Minibinder design against a Candidatus Manganitrophaceae peroxiredoxin

The site on this peroxiredoxin from Candidatus Manganitrophaceae posed a mixed chemical problem. Its largely helical surface set greasy leucine and methionine side chains among serine and threonine hydroxyls, with charged loop residues nearby. A binder had to cover the nonpolar parts without leaving the polar groups short of partners.

Target sequence: MKKMAIIVTRGTHNNFVTVFTMVMAAAVCEMSVRIFFRDEAVYKLSRKKISELNLSEVYRGVENELKKNYEATGMVDLQKVIQDVKSQGDVKLYTCTSSMALAGLTQEALIPEIDEPRGLTSFLLEEMDDADMILSF

Starting design, a minibinder of 65 residues: SRDLTAQEVFEQELRLTEQNPDRLKPFAHLEHDHFVKFRRGFSGDPRLVALIQRIIDAVERIIAQ

Folding the sequences together gives this model.
């Protein structure tokens, strides 16, 4: 079974749509997926932020059009999307402990779909070193 | 798996970095950028600051190989 390792740094809704579209494709192709969320992406995974439609600045002025596209493709409710990819494939989600410390976030503040907090170095050695594909978002 | 404190995670990160220089070499610039960025933003517990700096120093040794 092929393995995809992903580092996610950017914490916008549109970046998560891009990430989880890739994860859905990987799950359909029977790949295992291991995702390390760092920096702003960890903040987006909080219970308070996961439902916010926070878009990259280039989309200023077209938020409604983009929201309509997300409604049509099922990408408004990211927590549901995450639940779906985890039910369809071998997908594990890890959050960076150093990023959580900077943000003042505990595991309880994160959505329950997160598998565990981890350090970057353990992710490099255990997940990226033997991955067939490595992607960064 | 058991919940780890930030200190325990950084101690593990340092140990792994020191024990695995050859395996980490392809990722050393990524690891360096990560911890340098964190170090610049972190103004907390001096023990954590020292651990982060030791990780950075260890990664710089890998890069220098």
């Amino acid at each position: 079974m092929k393995k995809m390792a992903i580092i996610v740094t950017r914490g916008t809704h549109n970046n998560f749509v891009t990430v989880f579209t890739m994860v859905m494709a990987a799950a359909v192709c029977e790949m295992s997926v291991r995702i390390f969320f760092r920096d702003e992406a960890v903040y987006k995974l909080s219970r308070k932020k996961i439902s916010e439609l926070n878009l990259s600045e280039v989309y200023r002025g077209v938020e409604n059009e983009l929201k309509k596209n997300y409604e049509a493709t099922g990408m408004v409710d990211l927590q549901k999307v995450i639940q779906d990819v985890k039910s369809q494939g071998d997908v594990k989600l890890y959050t960076c402990t150093s990023s959580m410390a900077l943000a003042g976030l505990t595991q309880e503040a994160l959505i329950p779909e997160i598998d565990e907090p981890r350090g970057l170095t353990s992710f490099l050695l255990e997940e990226m070193d033997d991955a067939d594909m490595i992607l960064s978002f | 798996s058991r919940d780890l404190t930030a200190q325990e995670v950084f101690e593990q990160e340092l140990r792994l970095t020191e024990q695995n220089p050859d395996r980490l070499k392809p990722f050393a610039h990524l690891e360096h950028d990560h911890f340098v960025k964190f170090r610049r933003g972190f103004s907390g517990d001096p023990r954590l600051v020292a651990l982060i700096q030791r990780i950075i120093d260890a990664v710089e040794r890998i890069i220098a190989q």

All structures and binding outcomes here were computed, and none was measured at the bench. A script chose the swaps, which were always in the binder. Each variant was built on the working design, the best one up to that point, and compared with it.

Variant 1. V9→N/E13→V changed the binder's first helix. V9 had rested on target T97, while E13 had lain against target G119 and T121, hydrogen bonding to the T121 side chain and the backbone of L120, T121 and S122. The predicted complex seemed much more loosely bound, and the starting design was kept. No reliable placement emerged for the binder. Valine has no side-chain group to take over glutamate's hydrogen bonds, a plausible cause, though the polar asparagine at position 9 may also have contributed.

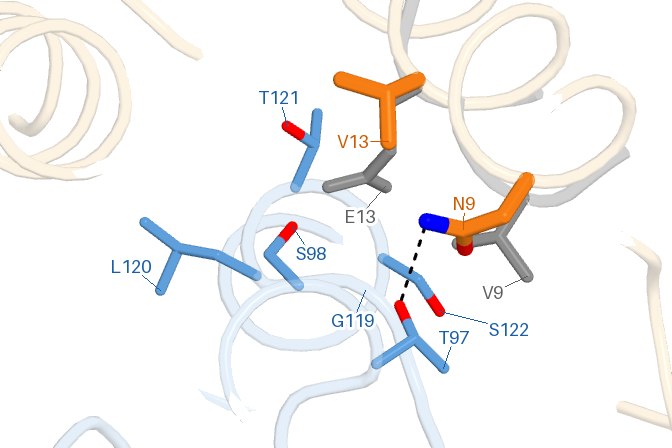
V9→N/E13→V near target T97 and G119 to S122, with old side chains in gray, new ones in orange and target residues in blue. Throughout, dashed lines are the polar contacts of just the one model drawn; the discussion ignores those that don't recur across predictions.

Variant 2. H34→E/K37→D made two positions in the third helix acidic. H34 had hydrogen bonded to target R38 and S98 and leaned on R38 and L120. K37 had formed a salt bridge with target D39, though it also sat near the like charge of target R38. The likely result was far worse binding, and the swaps were dropped. The variant's position on the target was uncertain. An aspartate at 37 could have turned the attraction to D39 into repulsion, and losing the histidine ring may have added to the cost.

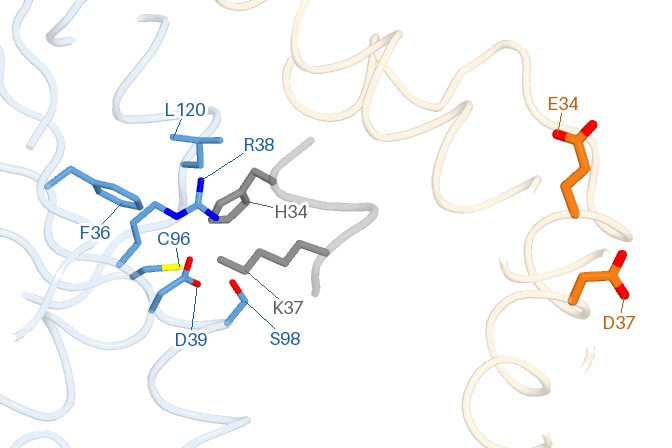
H34→E/K37→D laid onto the earlier design's pose, with target R38, D39, S98 and L120 among the residues drawn.

Variant 3. N20→M/F27→W altered two loop residues. N20 had touched target L125, and F27 had covered target L124, M128 and D129. The pair rendered the binder much less sticky in the prediction and was not kept. There was no dependable pose from which to read new contacts. Tryptophan may have been too large for the phenylalanine's place, or the loop may have needed asparagine to hold its shape.

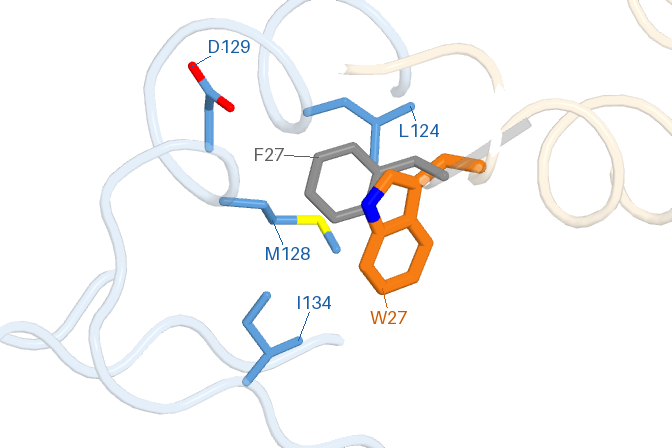
F27→W beside target L124, M128, D129 and I134.

Variant 4. E31→D/F35→K fell in the third helix. E31 had hydrogen bonded to target T121 and lain along L124, whereas F35 had only grazed T121. Put simply, this binder was expected to stick far less tightly, and the working design stood. The model did not settle on a trustworthy arrangement. Aspartate, shorter by one carbon, may have failed to reach the threonine, and lysine may have disturbed packing that F35 provided within the binder.

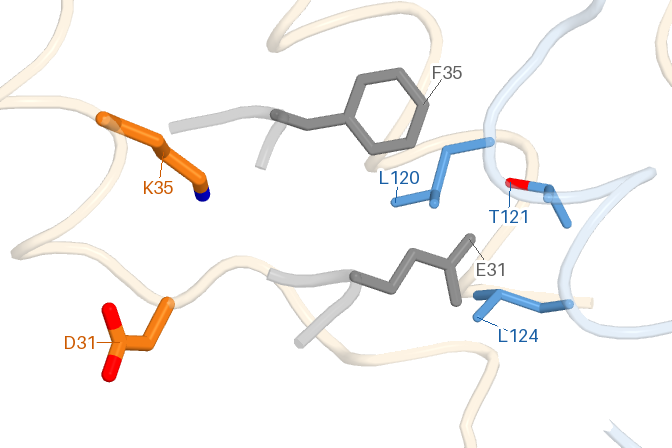
E31→D/F35→K laid onto the earlier design's pose, near target L120, T121 and L124.

Variant 5. F10→I/E13→Q replaced the ring that had rested on target S98 and the glutamate that had bonded to the target's L120 to S122 stretch. Together the swaps seemed to help predicted binding, and this became the working design. I10 made no lasting contact. Q13 stayed against target G119 and T121 and kept hydrogen bonds to the L120 and T121 backbone, but those to the S122 backbone and T121 side chain went, as did the bond from binder H34 to target S98. Glutamine keeps glutamate's reach and may be cheaper to shield from water, but the contacts themselves did not explain the gain.

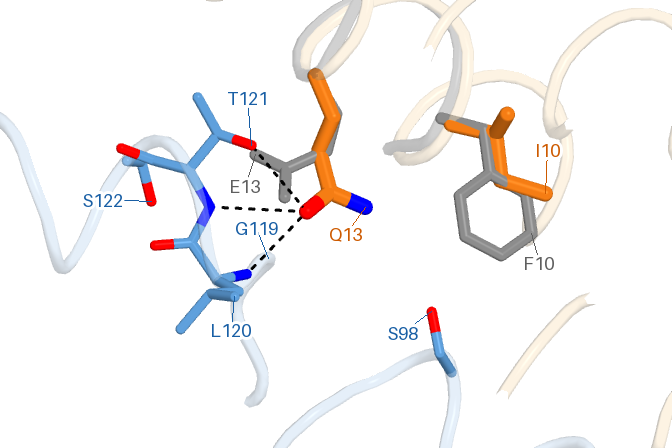
F10→I/E13→Q with target S98 and G119 to S122.

Variant 6. T17→S/H34→Y trimmed a threonine that had brushed target T121 and enlarged the histidine that had met target R38 and L120. Predicted engagement was greatly reduced relative to the working design, so neither swap stayed. S17 remained marginal. Y34 spread across target R38, C96, S98 and L120 and hydrogen bonded to S98, but lacked the hydrogen bond to R38. That bond may have been worth more than the wider coverage, although serine could also have weakened the first helix.

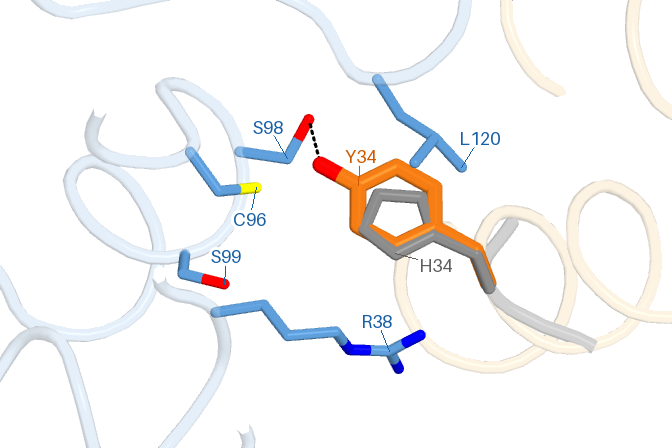
H34→Y among target R38, C96, S98, S99 and L120.

Variant 7. R40→E reversed a charge in the third helix, at a residue that had made no persistent contact with the target. The modelled complex seemed more tightly bound, and the swap was carried forward. E40 also stayed clear of the target, but its neighbours gained contacts: binder F38 reached target C96 and S99, and binder F42 reached S98. The effect was presumably indirect. Breaking up the binder's positive run of K37, R39 and R40 may have steadied the helix or changed how it sat.

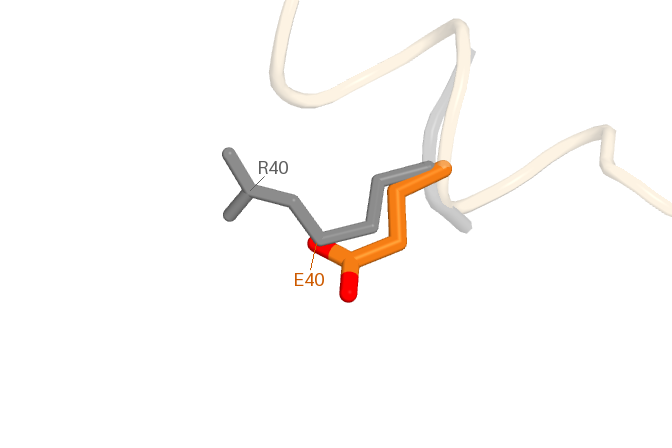
R40→E, with no target residue close enough to be drawn.

Variant 8. R23→D/L24→I changed the second helix. R23 had formed a salt bridge with target D129, lain on L125 and hydrogen bonded to that leucine's backbone. L24 had nestled against target T121, L124 and L125. The forecast was much worse binding, and the pair was discarded. D23 put a negative charge close to D129, and I24 retained only L125. Both charge repulsion and poorer packing were plausible causes.

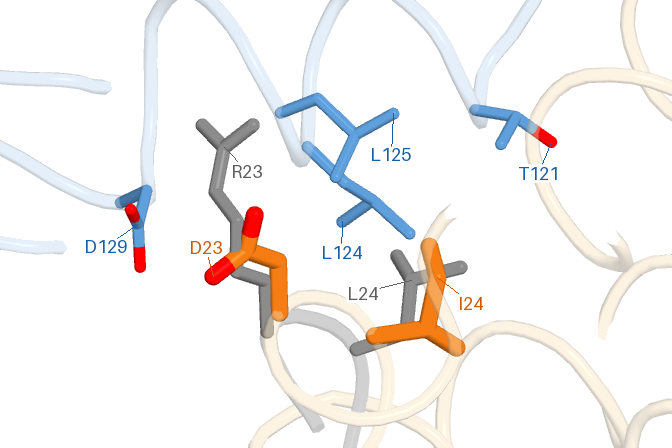
R23→D/L24→I facing target T121, L124, L125 and D129.

Variant 9. Q13→W/F42→V enlarged one side chain and shrank another. Q13 had hydrogen bonded to the target's L120 and T121 backbone and, in the current working design, to the T121 side chain. F42 had covered target S98, A101 and L102. The swaps made the binder far less sticky by computation and were set aside. No convincing docked structure resulted. A bulky indole probably suited the backbone bonding site poorly, and valine offered much less surface than phenylalanine.

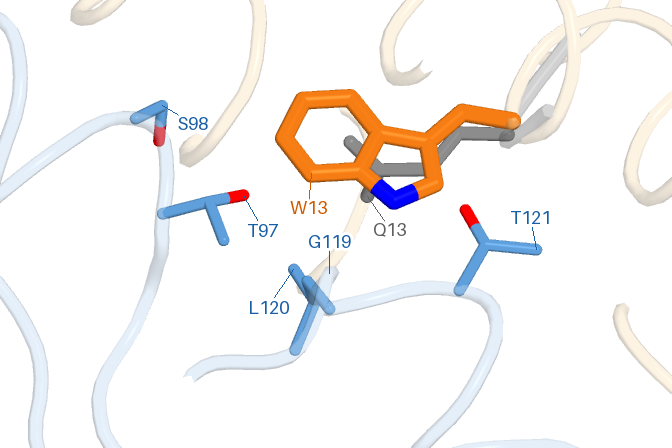
Q13→W near target T97, S98, G119, L120 and T121.

Variant 10. R23→A/L24→I again replaced the arginine paired with target D129 and the leucine set against target T121, L124 and L125. The binder was predicted to hold on much less tightly, leaving the working design unchanged. A23 scarcely reached L125 or D129, and I24 again kept only L125. Since alanine is neutral, repulsion was unlikely to be the whole story in variant 8. Loss of the arginine, the shared isoleucine, or both could account for the two results.

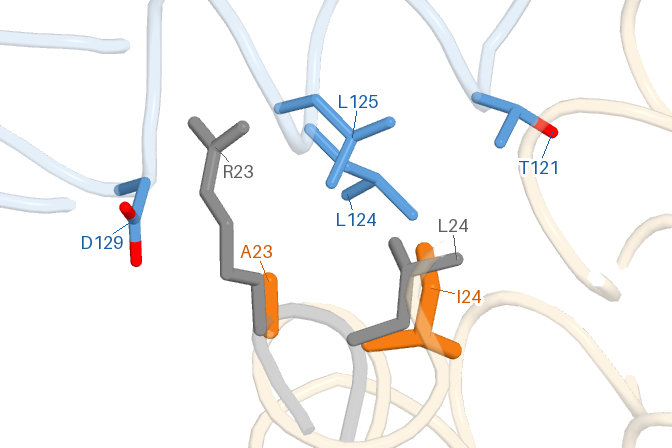
R23→A/L24→I alongside target T121, L124, L125 and D129.

Variant 11. R23→K/F42→L kept the positive charge that had faced target D129 and the nonpolar character that had covered target S98, A101 and L102. These swaps seemed to hurt predicted binding badly and were not adopted. K23 made only glancing contact with L125 and D129. L42 held L102 alone, and binder F38 lost target C96 and S99. Matching the chemical class was apparently not enough: lysine lacks arginine's broad hydrogen bonding head, and leucine lacks a flat ring. Their shares of the loss could not be separated.

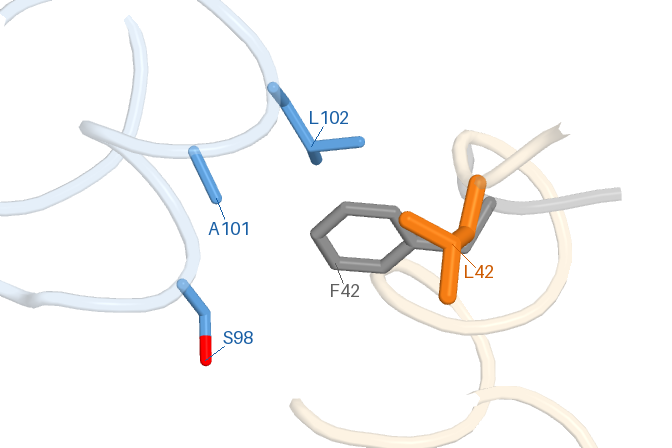
F42→L next to target S98, A101 and L102.

Variant 12. I10→F restored the original residue where isoleucine had been only just within reach of target S98. Computed engagement was comparable to that of the working design, which kept I10. The ring settled on S98 again, so that contact seemed to be worth little. This hinted that the gain in variant 5 owed more to Q13, although R40→E had changed the background since.

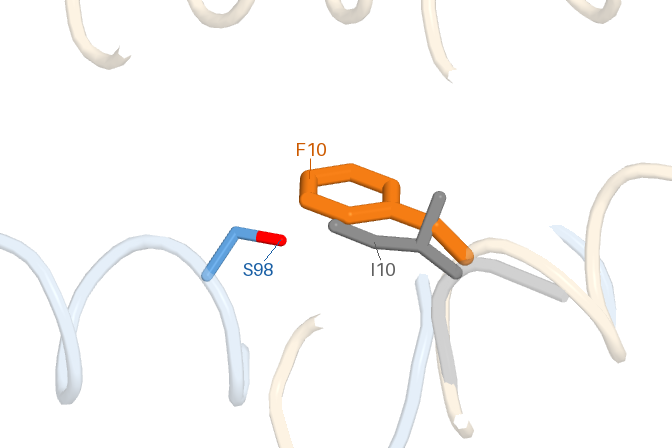
I10→F beside target S98.

Variant 13. L16→V/G41→F shortened a leucine that had lain across target T121, S122 and L125, and put a ring on a glycine that had skimmed target L102. The complex was predicted to be far more loosely bound, and the variant went no further. Its binding mode was unresolved. Valine may have been too short to span the patch and is less comfortable in a helix, while phenylalanine may have crowded the space near L102.

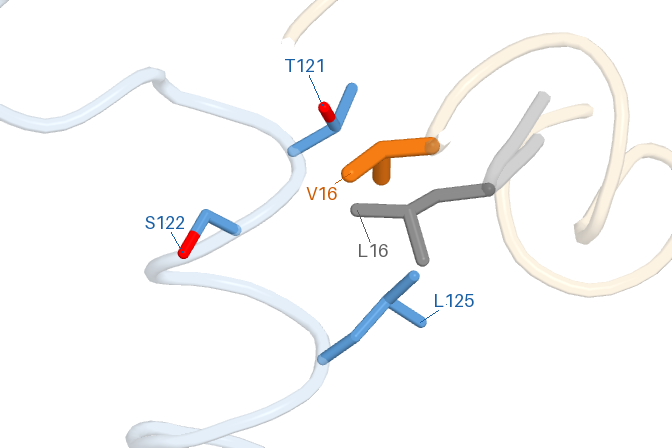
L16→V with target T121, S122 and L125.

Variant 14. Q13→E/F38→K returned glutamate to the position bonded to the target's L120 and T121, and placed a charge where binder F38 had covered target C96, S98, S99 and L102. Better binding looked likely in the model, and both swaps entered the working design. E13 kept the backbone hydrogen bonds but not the one to the T121 side chain. K38 formed a salt bridge with target D39, hydrogen bonded to S99 and lay against S98, and binder L30 gained contact with target L120. Lysine plausibly suited this acid and these hydroxyls better than a ring did, though it was not tested alone.

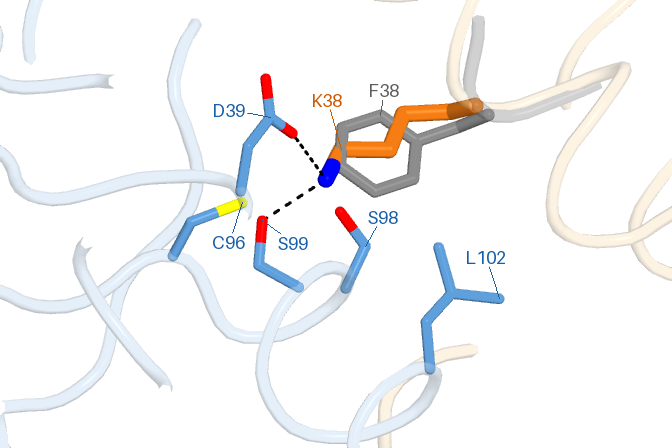
F38→K among target D39, C96, S98, S99 and L102.

Variant 15. A6→Q/K38→V lengthened an alanine at the fringe of target T97 and A101 and removed the lysine that had engaged target D39, S98 and S99. The binder was expected to grip far less tightly, and the swaps were rejected. It could not be placed with any certainty. Valine offered neither lysine's polar bonds nor the earlier phenylalanine's breadth, and glutamine may have been too long for position 6.

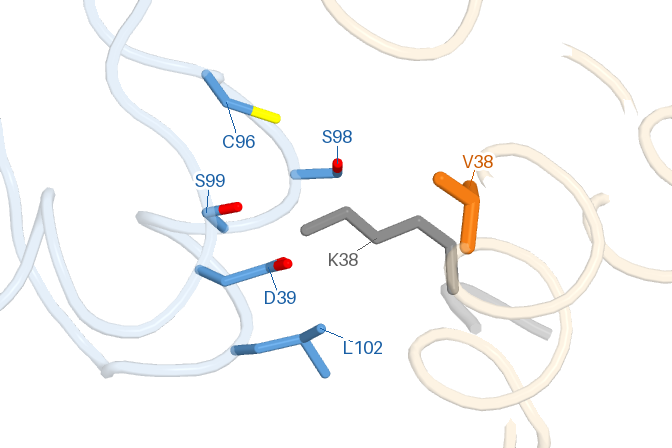
K38→V laid onto the earlier design's pose, near target D39, C96, S98, S99 and L102.

Variant 16. L24→M/F42→I exchanged nonpolar residues that had sat on target T121, L124 and L125 and on target S98, A101 and L102, respectively. The pair appeared to harm modelled binding severely and was not kept. M24 lost L124, and I42 retained only L102. Binder E13 gained hydrogen bonds to target T121 and the S122 backbone, but binder L30 lost target I7 and binder E31 lost target L124. The extra polar bonds apparently did not make up for thinner packing.

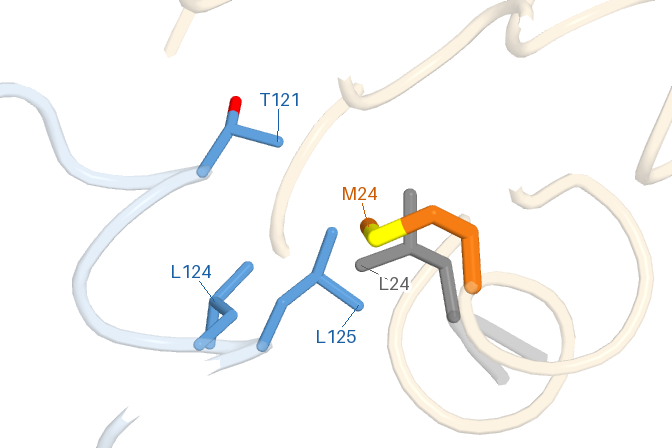
L24→M against target T121, L124 and L125.

The best design overall was variant 14, which differed from the start by F10→I/F38→K/R40→E, with position 13 back at glutamate. Its predicted binding was far better than the starting design's, and its interface was modelled with confidence.

Final design: SRDLTAQEVIEQELRLTEQNPDRLKPFAHLEHDHFVKKREGFSGDPRLVALIQRIIDAVERIIAQ

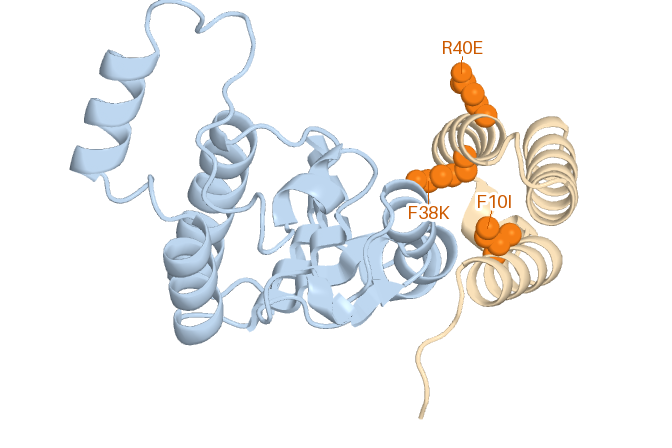
The final complex, with the target in pale blue, the binder in pale orange and the side chains that differ from the start as orange spheres.

Most swaps came in pairs, so the preferences at single positions were inferences. Along the target's L120 to D129 stretch, the predictions favored glutamate or glutamine at binder position 13 to bond with the backbone, and glutamate at 31 to reach target T121. They favored leucines at 16 and 24 and phenylalanine at 27 over the nonpolar surface around target L124, L125 and M128, with N20 and L30 alongside and arginine at 23 paired with target D129.

On the other side of the site, the predictions favored histidine at binder position 34 for target R38, lysines at 37 and 38 for target D39, and phenylalanine at 42 across target S98, A101 and L102. Binder V9 remained on target T97, position 10 accepted isoleucine or phenylalanine, and glutamate was preferred to arginine at the outlying position 40. The changes to avoid, as far as the predictions showed, were acids facing target D39 or D129, nonpolar residues at 13, and shorter or differently shaped substitutes at 16, 23, 24, 31 and 42, even chemically similar ones.